The target is the yeast cell wall synthesis Kre9/Knh1-like N-terminal domain-containing protein from Nocardia.

Target sequence: MRKVMERLQSLLRRVDALLRKPNVATTLSPDSILLTAPEEGDVWRVGDTVEVSWRVIGVTGHPLDVTLVHGRGRKIEDVAVLAARIPARDLSVRVIVPEVPAGQEYAVALVSSDPTEIRSRRFSISN

Starting nanobody, numbered sequentially: EVQLVESGGGLVQAGGSLRLSCVASGITISNHRLAWYRQPPGNERDWVATISPVRTYYADSVKGRFTVSRDNAKNTLYLQMNSLEPEDTATYYCWDYNYDIWGQGTLVTVSS

Predicted structure:
């Protein structure tokens, strides 16, 4: 399994080089961390304490920022930092839902200092 | 019509400072995630710094020496580079994550 994923990752990097794209948002291997909460369709309420959780599948020594993003594609925005410098081995962190507009299309991103990003699926925030 | 144009590169002595600019046209970058990359001669493109509306990040090799910032009124991204070292010699590129576009690059040469 790891050897197959390593070969796939190598191929993807070569394709990216041919397209001359930077890999700012993708330097964490998808095999390293898997977000488990929030899940698609979850609803967070402003001011509530909620849990962000993940599993570590590969090896990572980099601490993670837990951020809130909104939107998709070209319209995606970083709207808040929910927690900073969380050790990946903690597997979860409890955060307070910030004062942001109620709506759909929110996601959590786990961001390392080597600009790796893994995102949750989309969820909602309500008042 | 969407362009990023870097400027401010040049020759500088080790220990010196330089400020790079990246001017965007055809888009408004104020809410965007933006980054600086660099490509040393004969090497692959390396990440340097990232800025978004809520945070900044730096590669370990530049942390404490480089500062990324933006001026929304001028639609411009900056990289302030202090305490330059010969290994900072590279072509520096700006990148807009949201549109997945690059500038043409500006060459920085640091002499000892």
């Amino acid at each position: 399994m790891r050897k197959v994923m390593e070969r796939l990752q190598s191929l993807l990097r070569r394709v990216d080089a041919l397209l001359r794209k930077p890999n700012v948002a993708t330097t964490l291997s998808p095999d390293s961390i898997l977000l488990t909460a929030p899940e698609e369709g979850d609803v967070w309420r402003v001011g509530d304490t909620v849990e962000v959780s993940w599993r570590v599948i590969g090896v990572t020594g980099h601490p993670l920022d837990v951020t809130l993003v909104h939107g998709r594609g070209r319209k995606i925005e970083d709207v808040a930092v929910l927690a900073a410098r969380i050790p990946a081995r903690d597997l979860s962190v409890r955060v307070i839902v910030p004062e942001v507009p109620a709506g759909q299309e929110y996601a959590v991103a786990l961001v390392s200092s080597d600009p790796t990003e893994i995102r949750s699926r989309r969820f909602s925030i309500s008042n | 019509e969407v362009q990023l144009v870097e400027s401010g590169g040049g020759l500088v002595q080790a220990g010196g400072s330089l400020r790079l600019s990246c001017v965007a046209s055809g888009i408004t970058i104020s809410n965007h995630r933006l980054a600086w990359y660099r490509q040393p001669p004969g090497n692959e493109r390396d990440w340097v710094a990232t800025i978004s509306p809520v945070r900044t990040y730096y590669a370990d090799s530049v942390k404490g020496r480089f500062t990324v910032s933006r001026d929304n009124a001028k639609n411009t991204l900056y990289l302030q580079m202090n305490s330059l070292e010969p290994e900072d010699t590279a072509t520096y590129y700006c990148w807009d994550y949201n549109y997945d576009i690059w500038g043409q690059g500006t060459l920085v040469t640091v002499s000892s």

Every structure and outcome here comes from computation, not measurement.

## Trp95

Q: Would W95Y, in CDR3, give a firmer predicted hold on the target?

A: No, a far weaker one. Trp95 has no steady target contact, yet the tyrosine mutant finds no reliable pose. Contacts don't explain this; the larger ring may support the nanobody's own structure.

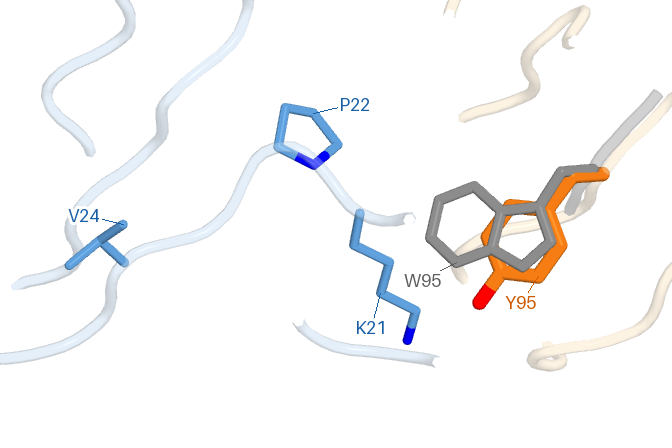
W95Y near target Lys21, Pro22 and Val24, with the old side chain gray, the new one orange and target residues blue. In every panel, a dashed line is a polar contact in that particular model; the description keeps to bonds found in a majority of the models.

## Tyr97

Q: Does Y97R, in CDR3, make predicted binding worse or better?

A: Far better, and it becomes the running best. Tyr97 hydrogen-bonds to target Arg119. Arginine instead forms salt bridges with target Asp78 and Glu117, which probably outweigh repulsion from Arg119. The pose shifts, bringing framework Tyr37 against target Pro115, and framework Arg45 against target Pro22 and Asn23.

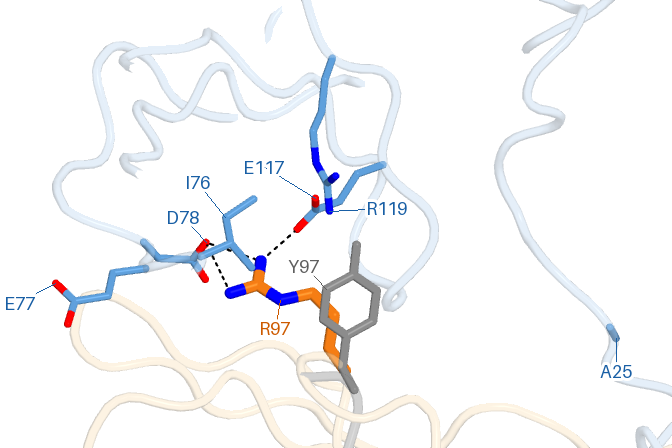
Y97R with target Asp78, Glu117 and Arg119.

## Arg33 and Pro53

Q: Is R33K in CDR1 with P53N in CDR2 a predicted gain, loss or tie?

A: A gain, and both carry forward. Lys33 keeps arginine's salt bridge to target Glu117 and adds packing and a backbone hydrogen bond at target Pro115. Pro53 only grazes target Asp78, whereas asparagine hydrogen-bonds to its backbone. Either substitution could be responsible.

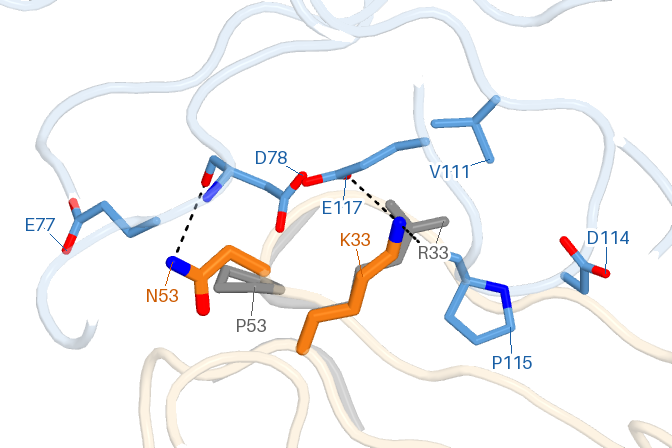
R33K and P53N with target Asp78, Pro115 and Glu117.

## Val54

Q: How does V54E, in CDR2, affect predicted binding?

A: Very negatively. Val54 rests along the target strand from Asp78 to Val81. Glutamate loses that packing and the pose shifts. A negative charge likely suits neither the nonpolar side chains there nor the acidic Asp78.

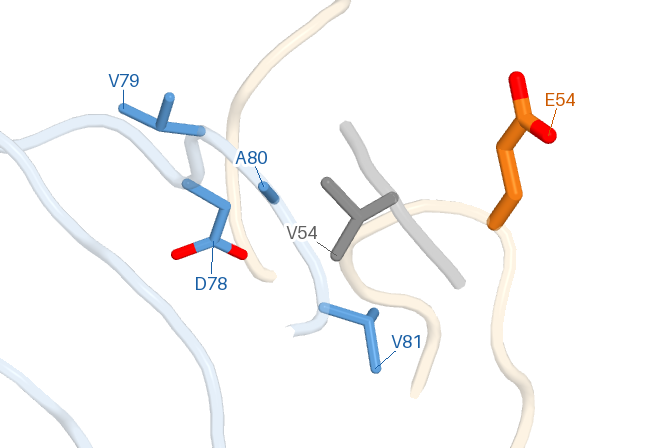
V54E with target Asp78 through Val81.

## Asn98 and Tyr99

Q: With N98Y and Y99Q in CDR3, would the modelled grip be firmer?

A: No, much looser. Asn98 hydrogen-bonds to the backbone of target Arg74 and Ile76, and both original residues lean on Arg74. In the shifted pose, Tyr98 lies along target Ile76 to Asp78, hydrogen-bonding to Asp78, while Gln99 hydrogen-bonds to Arg74. These new contacts apparently cannot replace the old, though the blame can't be divided.

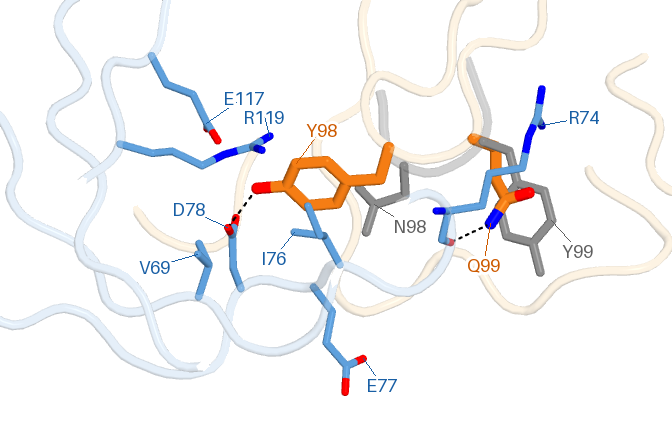
N98Y and Y99Q near target Arg74, Ile76 and Asp78, with the old binder overlaid on the new pose.

## Ala35

Q: Should A35T, in CDR1, worsen or improve predicted binding?

A: Worsen it. Ala35 sits against target Pro115, while threonine makes no lasting contact. Its branched, polar side chain may fit poorly where a methyl group suffices.

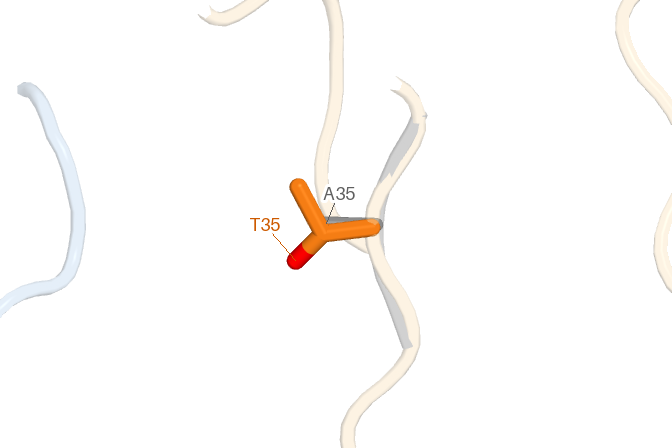
A35T, with the old binder overlaid on the new pose and no target residue near enough to draw.

## Asparagine at 97

Q: Does R97N rate as better, worse or tied in the predictions?

A: Worse. Arg97 bridges target Asp78 and Glu117 and hydrogen-bonds to the target's Ile76 backbone. Short, neutral asparagine keeps none of this, and the pose moves.

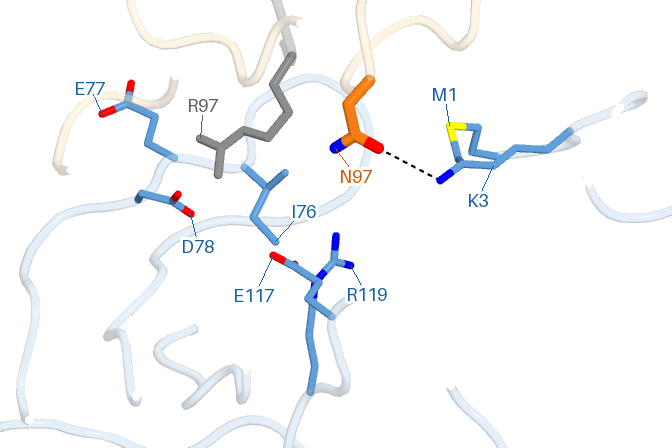
R97N with target Ile76, Asp78 and Glu117.

## Histidine at 97

Q: What does R97H do to predicted binding?

A: It weakens it. Both salt bridges disappear, the pose shifts, and histidine merely brushes target Glu117 and Arg119. Mostly uncharged at neutral pH, it probably lacks both the charge and the reach needed.

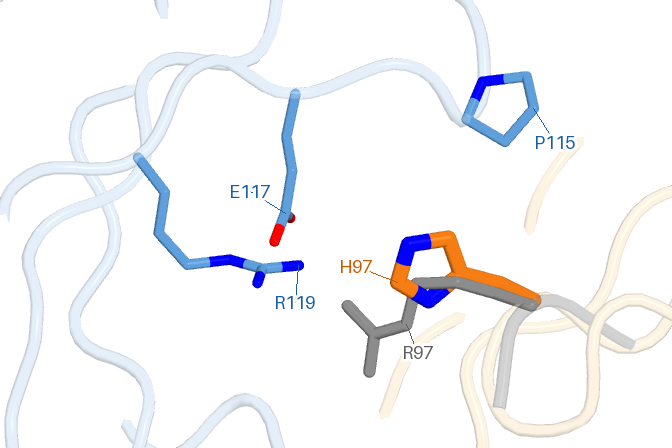
R97H near target Pro115, Glu117 and Arg119, with the old binder overlaid on the new pose.

## Asn31 and Val54

Q: Would N31T in CDR1 plus V54F tighten the predicted hold?

A: No, the hold loosens. Thr31 touches target Glu77 but loses asparagine's hydrogen bond to it. Phe54 covers the same target stretch as valine, Asp78 to Val81. The lost bond or the extra bulk could be the cost.

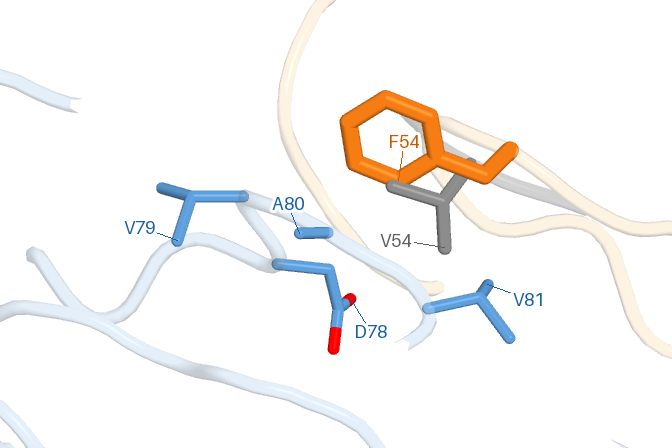
V54F with target Asp78 through Val81.

## Tyr57

Q: Is Y57L, in CDR2, expected to hurt or help binding?

A: To help, and it joins the running best. Tyr57 hydrogen-bonds to target Asp65 and packs against it and Ser113; leucine only skims Ser113. Elsewhere, binder Arg55 settles against target Asp65 and framework Glu44 against target Ala25, while binder Asn53 loses its hydrogen bond. Leucine's own contacts don't explain the gain, so it may be indirect.

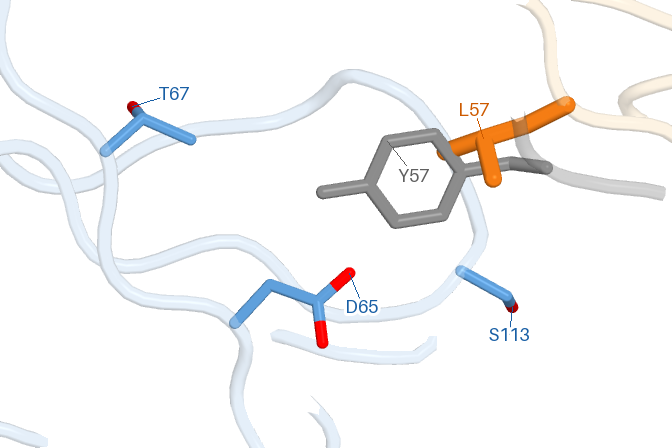
Y57L with target Asp65, Thr67 and Ser113.

## Asp100

Q: Is D100N, in CDR3, a predicted win, loss or tie?

A: A tie, so Asp100 stays. Neutral asparagine gives up the salt bridge to target Lys21, suggesting that this pairing contributes little.

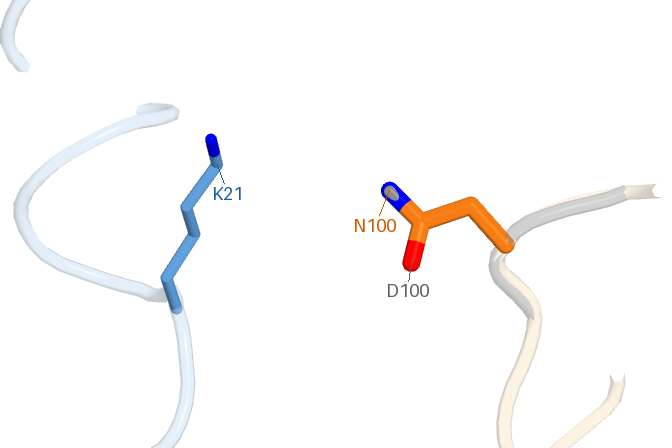
D100N with target Lys21.

## Threonine at 97

Q: How does predicted binding respond to R97T?

A: Negatively. Threonine trades arginine's salt bridges and its contact with target Ile76 for packing against target Pro115. Binder Arg45 also loses its backbone hydrogen bonds to target Asn23 and Ala25, so the damage seems to spread.

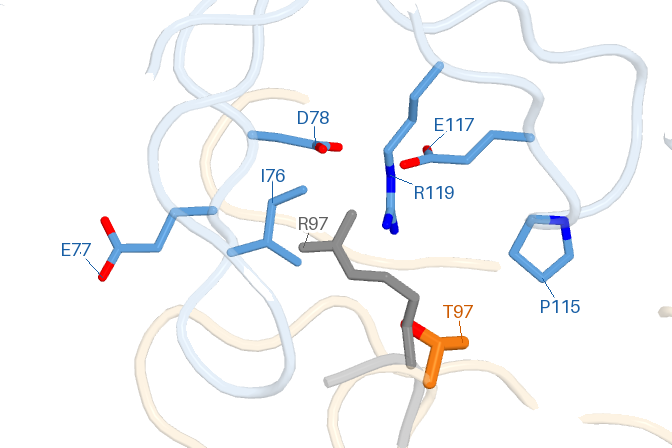
R97T with target Ile76, Asp78, Pro115 and Glu117.

## Asn98

Q: Would N98Q hold the target more firmly in the model?

A: No, far less firmly. Glutamine still touches target Arg74 and hydrogen-bonds to the target's Ile76 backbone, but loses the bond to Arg74's backbone. With the same amide one carbon farther out, it probably cannot engage both at once.

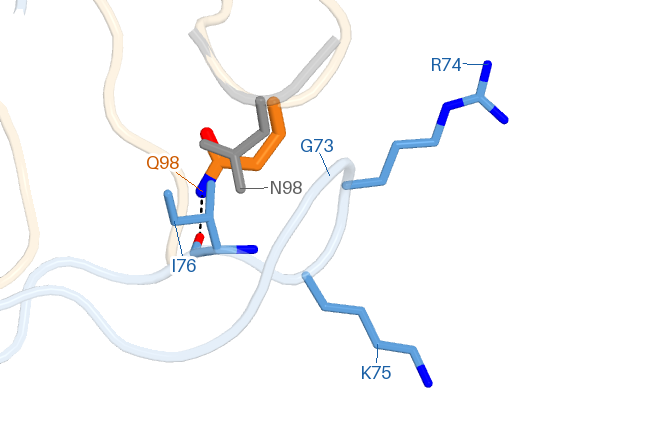
N98Q with target Gly73 through Ile76.

## Leu57

Q: Does L57T leave predicted binding worse or better?

A: Worse. Leucine's light touch on target Ser113 gives way to a hydrogen bond with target Asp114, which also gains salt bridges from binder Lys33 and Arg55. But the pose shifts, and framework contacts with target Pro22, Val24 and Ala25 are lost, plausibly costing more than the new bonds supply.

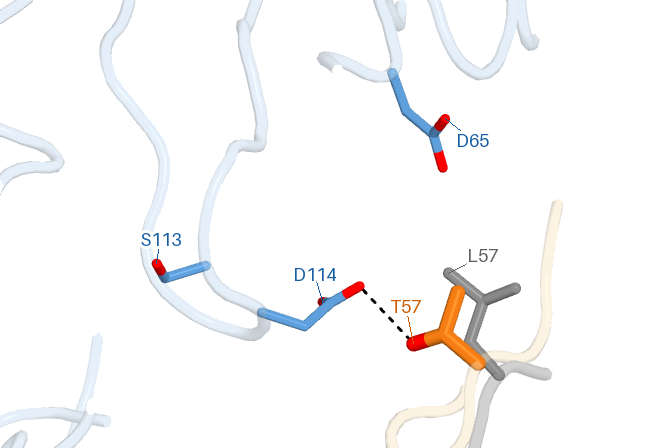
L57T with target Asp65, Ser113 and Asp114.

## Leu57 and Arg97

Q: Do L57G and R97Y together score as a predicted gain, loss or tie?

A: A large loss. Gly57 has no steady contact, and Tyr97 swaps both salt bridges for a hydrogen bond to target Arg119. The pose shifts and framework contacts drop away. The earlier Y97R result implicates position 97, but glycine may contribute too.

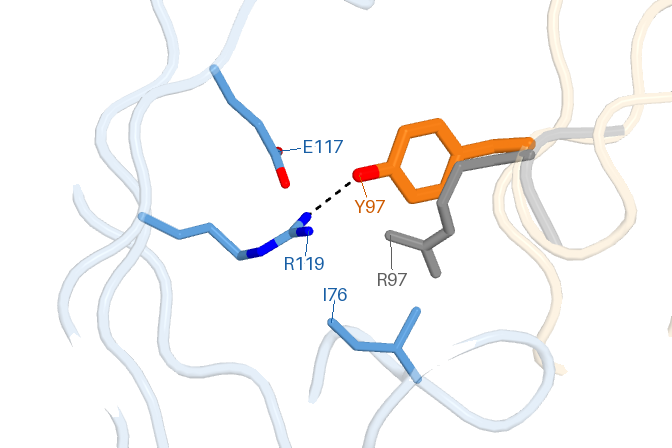
R97Y near target Ile76, Glu117 and Arg119, with the old binder overlaid on the new pose.

## Leucine at 97

Q: What is the predicted effect of R97L on binding?

A: Strongly negative. Leucine lies against target Pro115 but cannot pair with target Asp78 or Glu117. Nonpolar bulk appears to be a poor substitute for positive charge here.

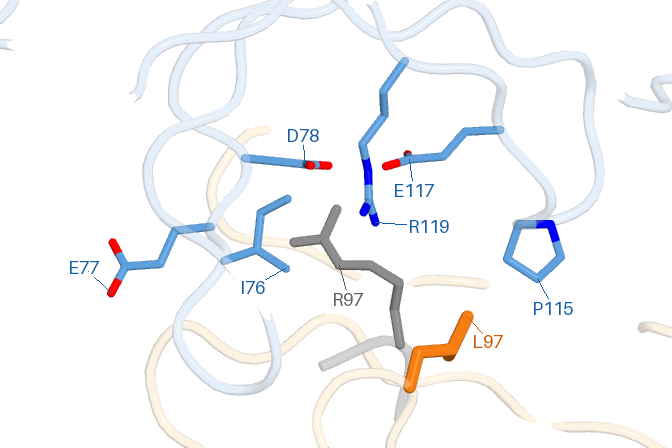
R97L with target Asp78, Pro115 and Glu117.

## What this target wants

The overall best carries R33K, P53N, Y57L and Y97R. It is predicted to bind far better than the start, with a confidently modelled interface.

Its sequence: EVQLVESGGGLVQAGGSLRLSCVASGITISNHKLAWYRQPPGNERDWVATISNVRTLYADSVKGRFTVSRDNAKNTLYLQMNSLEPEDTATYYCWDRNYDIWGQGTLVTVSS

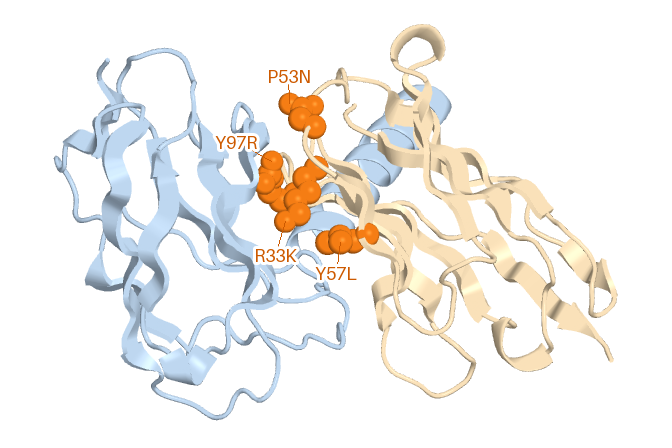
The final complex, with the target pale blue, the binder pale orange and side chains that differ from the start as orange spheres.

The predictions favor a long, positive side chain at binder position 97, where arginine spans target Asp78 and Glu117 and beats every alternative tried. Lys33 also pairs with Glu117, though its benefit is never separated from Asn53's. Position 98 favors asparagine, which reaches the target backbone at both Arg74 and Ile76. Position 54 favors compact, nonpolar valine along the target's Asp78 to Val81 strand, and position 57 favors leucine over tyrosine or threonine.

Around target Pro115, the models favor keeping binder Ala35 small and Trp95 intact. Framework contacts with target Pro22 to Ala25 also look worth protecting, since many weaker mutants lose some, whereas binder Asp100's salt bridge seems dispensable. The predictions argue against removing the charge at 97, lengthening 98, placing an acid at 54, or adding polar contacts at the expense of the overall pose.